Designing a minibinder against a flavobacterial OmpH family protein

A tryptophan, the only one in the target's sequence, stood out in a long, mostly helical site where nonpolar patches lay among glutamines and charged residues. The target was an OmpH family outer membrane protein from Flavobacteriia. Every structure and outcome here was a computer prediction, with nothing measured in a lab.

Target sequence: MKKLIVITLGMLLFTACQKPLKIAYVDIEEIMKEYKGTKDIEAEMKVKSESLKKELDSLVINWQDKARAYQNKAQRMSSQKRAEQEQSLMQEQQQINQRQQEVQMQVQNEGQEKLKQITDEIKTFMDGYAKENGYNFVLGTSKENGNVMYGEAAADITDDVLVKLNKSYKNKK

Starting binder sequence: PSLRERFMRLQRELFGDLLELPKQAARALARLLASGGGDEDSERRRRLARQAEEQAEEIERRRRALQ

Predicted starting complex, target first:
């Protein structure tokens, strides 16, 4: 009797000391798409892109005005003066092409930086959310790249994360 | 579509528009240089006109590569 009671009590203590992992998953593409910070960054990029297009358009218009002025005066110029003007028009056209390539590179680099910024903001929020709610793992998945083949609906925290993420963003000024 | 795919699509559209501007300038220069008469300036103008047209064609190839 004593030995059976001690063995039974010991088994109960072993089961009471085990803690199951708390695991959840999110649709990361839905979060990135519906995050207010993403939408604001997209709007900023569009405004910046329109400003850069306007700069290039102005450079071309100014070049066209110079080219037209040259055409109107070319017959009254010496051969040397015409060569100088034509070389200047060629150099300015090449500078416009260089500026377009610089703008393209700037937009590409800013796009990569903004994607990283969005990802980092979401990851930072998830770190806090997981710690506050006691999650050991939060898996990121999407409909197209389903590394989560099955998950209970209760483990899908996408909607709650998204609501709280957007509330956190709104509270920052 | 993923956020990366959306950004890439927007960038492709913008870059196509931006490449049109220097292409217009290069073609305008080629036309300007080709309008000259036959004198000693003609050979320099023909060479510069070919350079301007080659630039326009290169810019168009870059635009088409965006798909």
């Amino acid at each position: 009797m004593k030995k059976l009671i001690v063995i039974t009590l010991g088994m109960l203590l072993f089961t009471a000391c085990q803690k199951p992992l708390k695991i959840a998953y999110v649709d990361i593409e839905e979060i990135m798409k519906e995050y207010k910070g993403t939408k604001d960054i997209e709007a900023e990029m569009k405004v910046k892109s329109e400003s850069l297009k306007k700069e290039l358009d102005s450079l071309v218009i100014n070049w066209q005005d110079k080219a037209r002025a040259y055409q109107n005066k070319a017959q009254r110029m010496s051969s040397q003066k015409r060569a100088e003007q034509e070389q200047s028009l060629m150099q300015e056209q090449q500078q416009i092409n260089q500026r377009q390539q610089e703008v393209q590179m700037q937009v590409q680099n800013e796009g990569q930086e903004k994607l990283k910024q969005i990802t980092d903001e979401i990851k930072t929020f998830m770190d806090g959310y997981a710690k506050e709610n006691g999650y050991n793992f939060v898996l990121g998945t999407s409909k197209e790249n389903g590394n989560v083949m099955y998950g209970e609906a209760a483990a899908d925290i996408t909607d709650d994360v998204l609501v709280k993420l957007n509330k956190s963003y709104k509270n920052k000024k | 579509p993923s956020l990366r795919e959306r950004f890439m699509r927007l960038q492709r559209e913008l870059f196509g528009d931006l490449l049109e501007l220097p292409k217009q300038a290069a073609r305008a220069l080629a036309r300007l240089l080709a309008s000259g008469g036959g004198d000693e300036d003609s050979e320099r103008r023909r060479r510069l006109a070919r350079q301007a047209e080659e630039q326009a064609e290169e810019i168009e190839r870059r635009r088409r590569a965006l798909q």

The 67-residue binder laid the leucines and phenylalanines of its first helix along the site, while its second helix made more polar contacts. Each variant was built on and compared with the baseline, the best design up to that point.

The first substitution was L to F at position 14, in the first helix, where leucine touched target S49, K53 and V107. Predicted binding was stronger, and F14 entered the baseline. The ring met the same residues and probably filled the space between them more fully. Nearby, binder L18 gained contact with target Q100 and V103, although binder D17 lost its salt bridge to target K53.

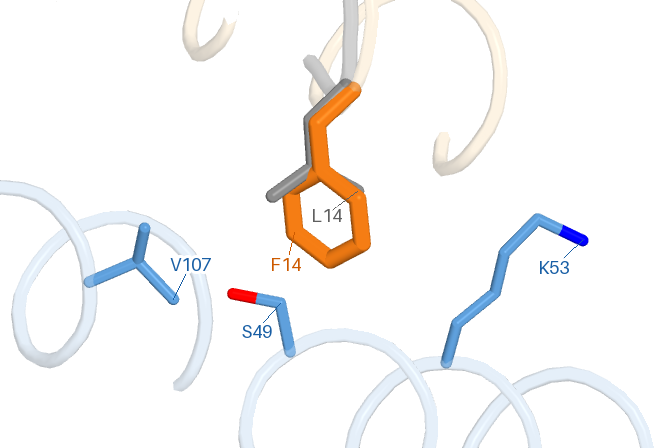
L to F at position 14, with the old side chain in gray, the new one in orange, and target S49, K53 and V107 in blue. The close-ups each come from a single predicted structure, whose polar contacts are dashed; some don't hold up in repeat predictions, and the text doesn't count them.

Q to P at position 11 replaced a first-helix glutamine that lay against target V107 and hydrogen-bonded to its backbone. Predicted affinity decreased sharply, and Q11 stayed. Proline made no lasting contact, and the binder's N-terminal end lost backbone hydrogen bonds to target E29 and K33. Besides removing the glutamine's bond, proline, which lacks a backbone NH, probably distorted the helix.

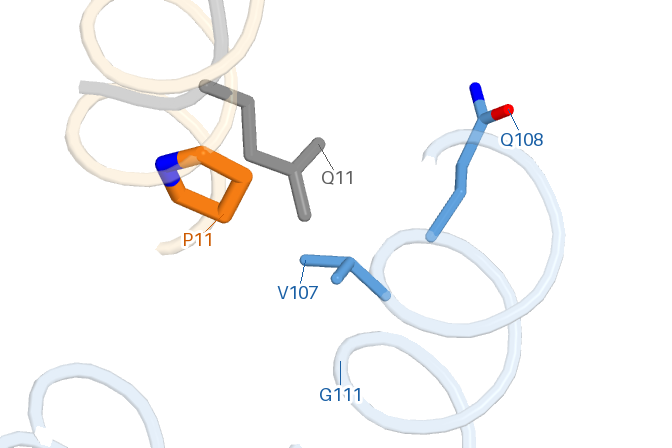
Q to P at position 11, with target V107, Q108 and G111.

P to E at position 1 altered the N-terminal loop residue, which had a backbone hydrogen bond with target K33. The substitution was predicted to be neutral and was not kept. Glutamate preserved that bond but formed no salt bridge with the lysine.

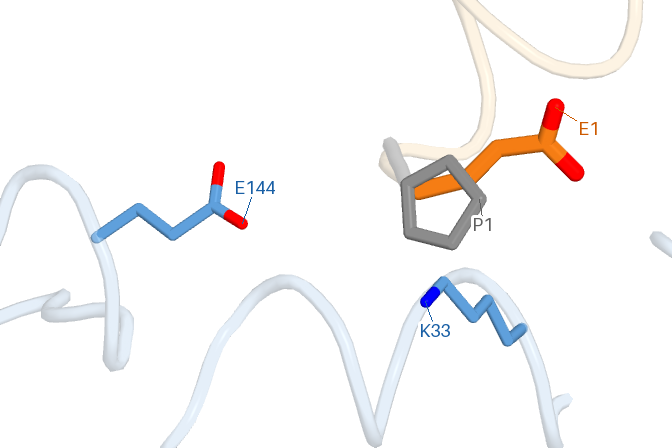
P to E at position 1, with target K33 and E144.

In the second helix, R to Q at position 62 replaced an arginine that hydrogen-bonded to target Q100 and touched target Q101. Predicted binding was about the same, so the baseline stood. The shorter glutamine only grazed the target, but a new hydrogen bond from binder Q55 to target N97 may have compensated.

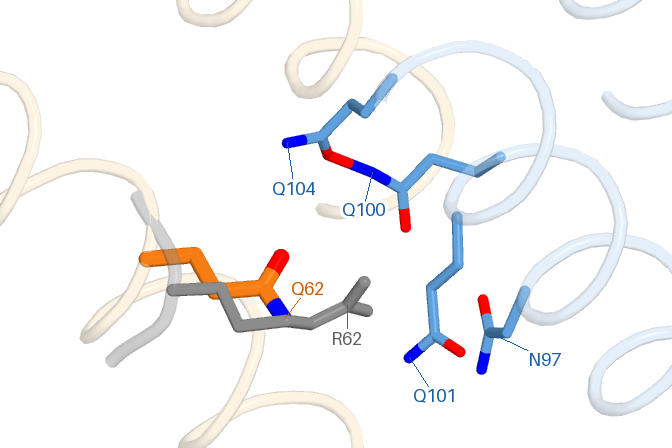
R to Q at position 62, with target N97, Q100, Q101 and Q104.

A to V at position 25 changed a first-helix alanine that touched target W63 and had a backbone hydrogen bond with target Q93. By the model, this variant was more likely to bind, and it became the baseline, carrying both F14 and V25. Valine reached target V60, W63, Q93 and I96, its extra methyl groups apparently filling a largely nonpolar hollow beside the tryptophan. Binder L21 also gained contact with target K53 and L56.

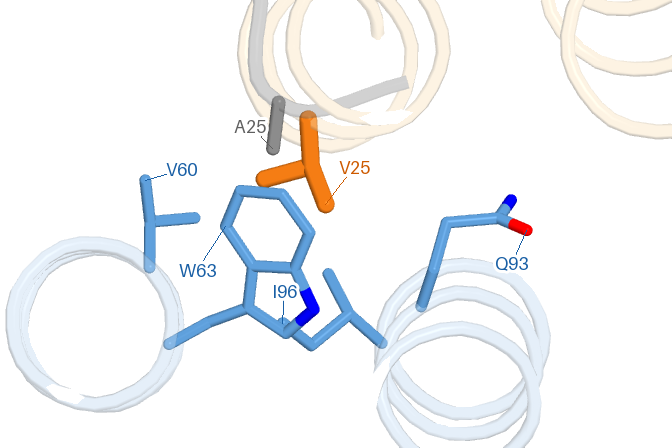
A to V at position 25, with target V60, W63, Q93 and I96.

L to V at position 3 came early in the first helix, where leucine rested on target M32, T38 and L115 and had a backbone hydrogen bond with target E29. Predicted affinity hardly moved, and L3 was retained. Valine kept the bond and touched target M32 and K33, suggesting that a smaller nonpolar residue could serve here.

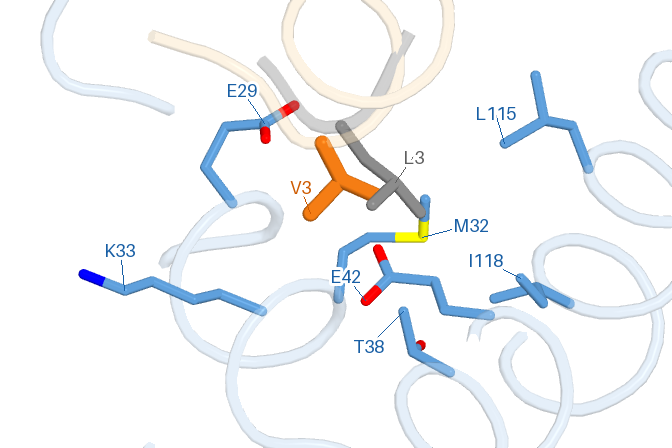
L to V at position 3, with target E29, M32, K33, T38 and L115.

P to A at position 1 returned to the terminal proline and its backbone hydrogen bond with target K33. The variant was level with the baseline by the score and was set aside. Alanine made backbone hydrogen bonds with target K33 and E144, so the side chain seemed to matter little.

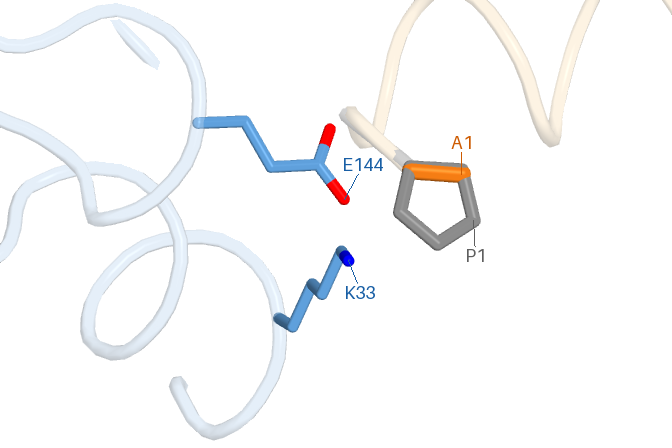
P to A at position 1, with target K33 and E144.

G to A at position 16 involved a first-helix glycine with no consistent target contact. Predicted binding was essentially unchanged, and glycine remained. Alanine did not engage the target either, and its generally greater preference for helices brought no evident gain.

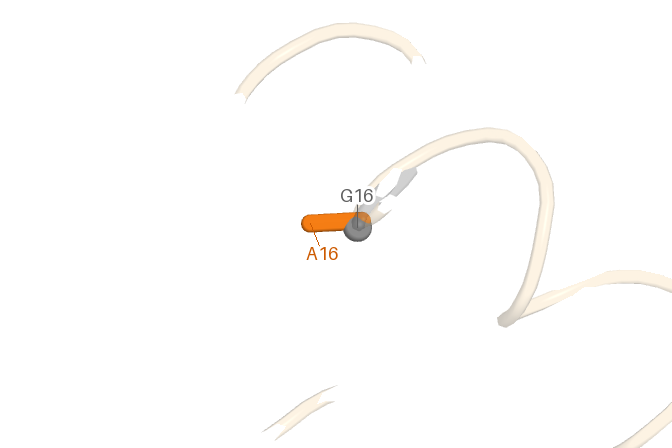
G to A at position 16, with no target residue near enough to show.

Q to I at position 11 again replaced the glutamine that touched target V107 and bonded to its backbone. This was predicted to be deleterious and was discarded. Isoleucine found no stable contact, and binder F7 lost touch with target M45. Since isoleucine can sit in a helix, the missing hydrogen bond was a plausible cost shared with the proline variant.

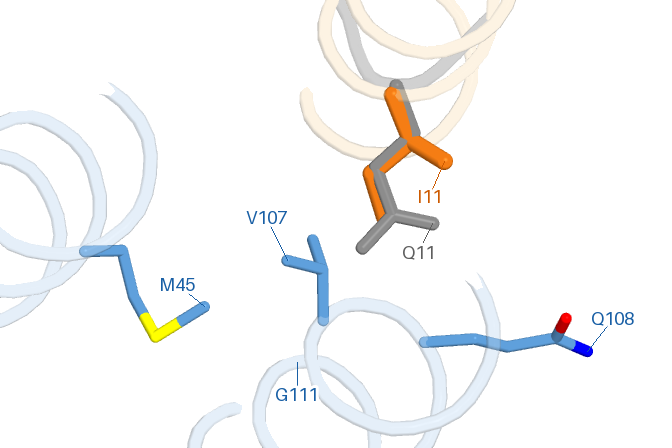
Q to I at position 11, with target M45, V107, Q108 and G111.

Late in the first helix, L to I at position 32 changed a leucine lying against target A67, Y70 and Q71. The model found the variant about as likely to bind, and the baseline held. Isoleucine touched the same residues, so this patch apparently accepted either branching pattern.

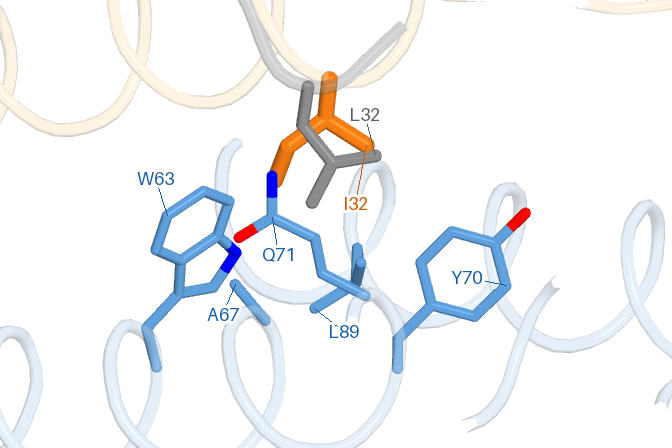
L to I at position 32, with target A67, Y70 and Q71.

L to F at position 10 replaced a first-helix leucine that had no regular partner on the target. Predicted affinity stayed similar, and leucine was kept. The ring reached target K46 and S49, but binder I59 and R62 lost interactions with target N97, perhaps cancelling the gain.

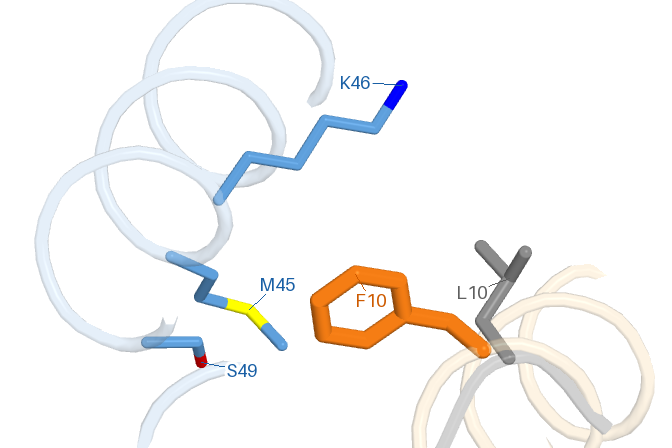
L to F at position 10, with target M45, K46 and S49.

Q to N at position 55 shortened a second-helix side chain that hydrogen-bonded to target N97. The prediction was neutral, leaving the baseline as it was. Asparagine bonded to target Q93 instead, probably an even trade between amide partners.

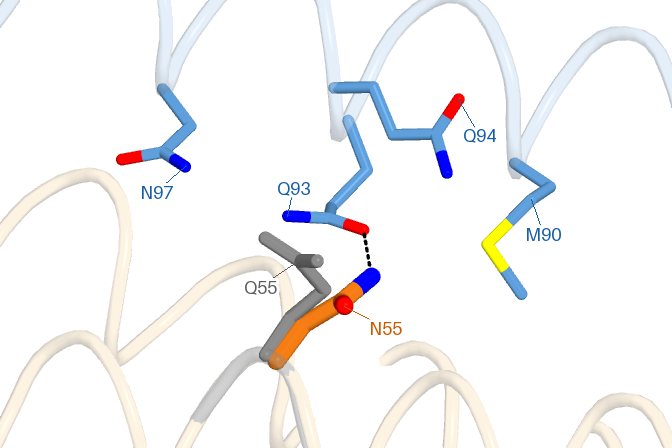
Q to N at position 55, with target Q93 and N97.

L to H at position 21 changed a first-helix leucine in contact with target K53, L56, D57 and V60. Predicted binding was weaker, so L21 stayed. Histidine hydrogen-bonded to target D57 and still touched V60, but left K53 and L56, and binder V25 lost contact with target I96. The polar bond evidently did not repay the lost nonpolar packing.

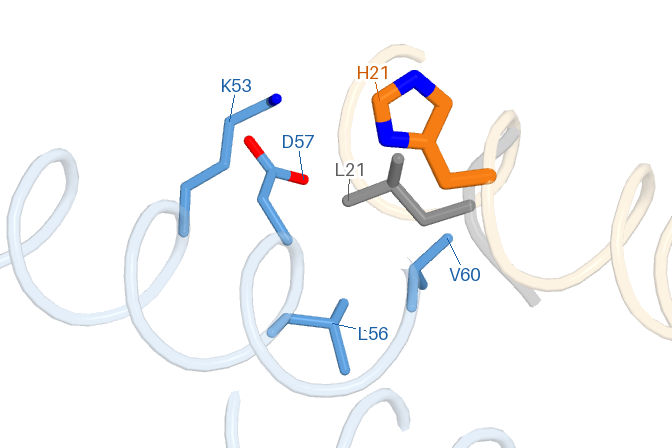
L to H at position 21, with target K53, L56, D57 and V60.

A to G at position 26 changed a first-helix alanine that sat against target Q93. The variant was inferior by the score and was dropped. Glycine scarcely reached that glutamine, and neighboring binder V25 lost contact with target I96. The missing methyl group and a more flexible helix could both have contributed.

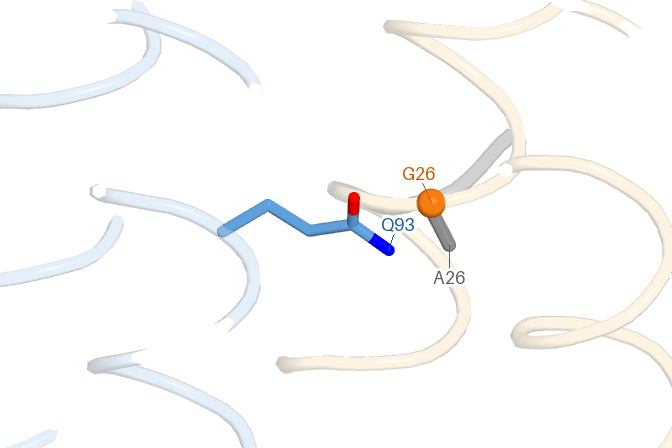
A to G at position 26, with target Q93.

F to W at position 7 enlarged a first-helix ring that touched target E42, M45 and L115. There was little change in predicted affinity, and F7 remained. Tryptophan kept those contacts, hydrogen-bonded to target E42 and reached target K114 and I118. The contacts did not explain why this brought no benefit.

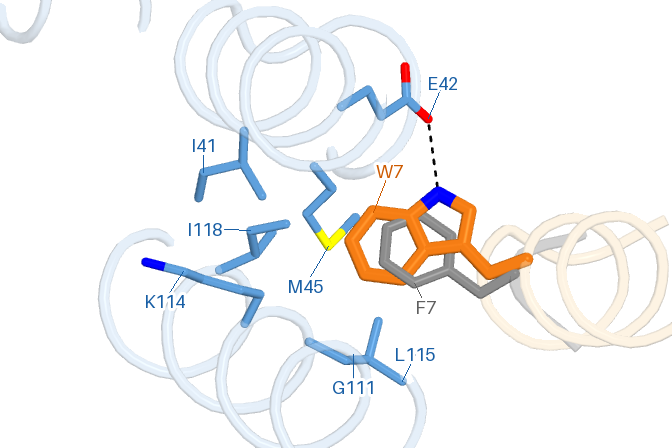
F to W at position 7, with target E42, M45, K114, L115 and I118.

P to Q at position 22 replaced a proline inside the first helix that met target N97 and Q100. The substitution was predicted to be neutral and was not adopted. Glutamine hydrogen-bonded to target N97, but both it and binder L19 lost contact with target Q100, which may have balanced out.

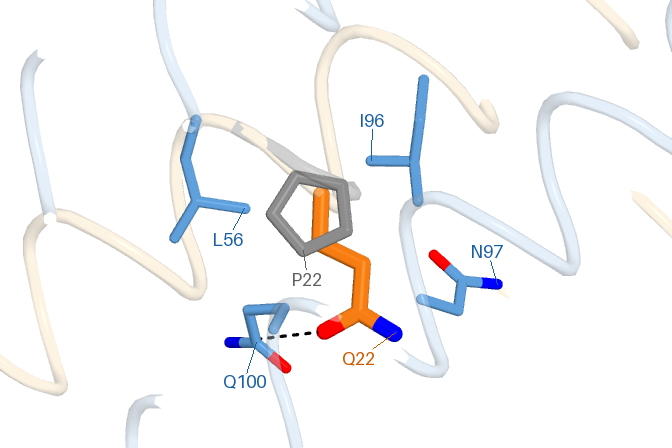
P to Q at position 22, with target N97 and Q100.

P to E at position 1 recurred, now on the baseline containing V25, where proline still had its backbone hydrogen bond with target K33. Predicted binding was again comparable, and proline stayed. Glutamate simply kept the bond, consistent with a contact that depended on the backbone.

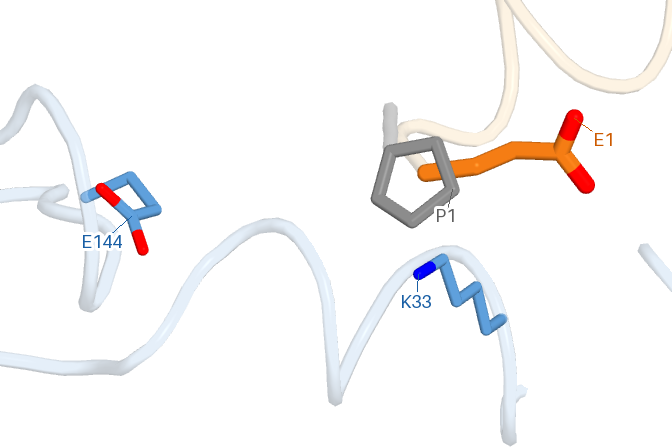
P to E at position 1, with target K33 and E144.

L to F at position 32 put a ring in place of the leucine touching target A67, Y70 and Q71. By the model, the variant was about as likely to bind as the baseline, and it was not carried forward. Phenylalanine met target Y70 and Q71 but not A67, suggesting that extra bulk offered nothing here.

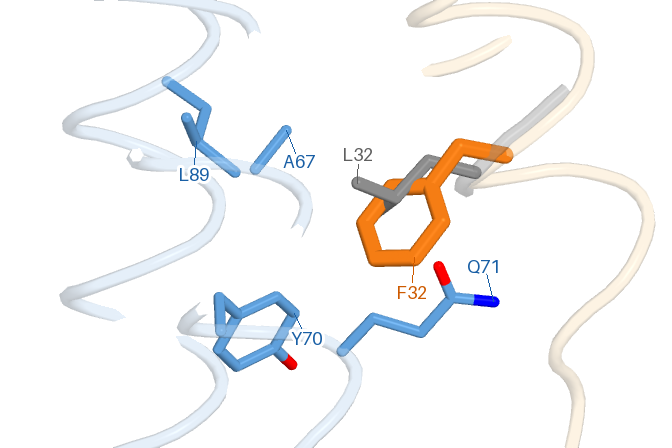
L to F at position 32, with target A67, Y70, Q71 and L89.

The best design overall combined L to F at position 14 with A to V at position 25. Its predicted binding was far stronger than that of the starting binder, and its interface was modelled with confidence.

Final binder sequence: PSLRERFMRLQREFFGDLLELPKQVARALARLLASGGGDEDSERRRRLARQAEEQAEEIERRRRALQ

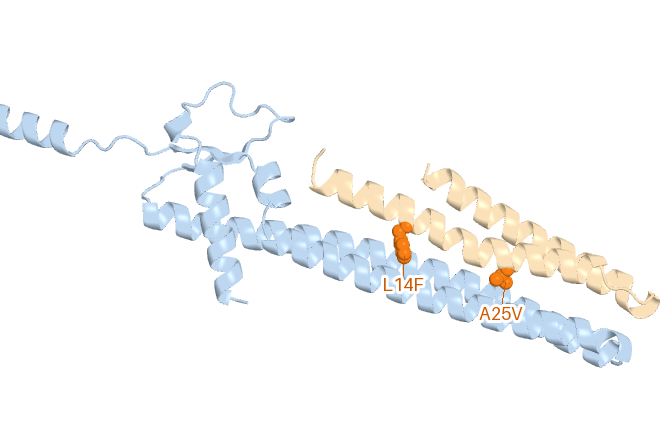
The final complex, with the target in pale blue, the binder in pale orange, and binder F14 and V25 as orange spheres.

Overall, the predictions favored a long helix with nonpolar side chains fitted to the middle of the site: an aromatic ring at binder position 14 against target S49, K53 and V107, leucine at 21 against target L56 and V60, and valine at 25 beside target W63. They also favored glutamine at binder position 11, bonded to the backbone of target V107, and alanine at 26 against target Q93. Binder positions 3, 7 and 32 accepted the other hydrophobic residues tried, 55 and 62 accepted other polar ones, and substitutions at 1, 10, 16 and 22 made little difference, even when they added contacts. The choices to avoid, by the model, were isoleucine and especially proline at binder position 11, histidine at 21 and glycine at 26.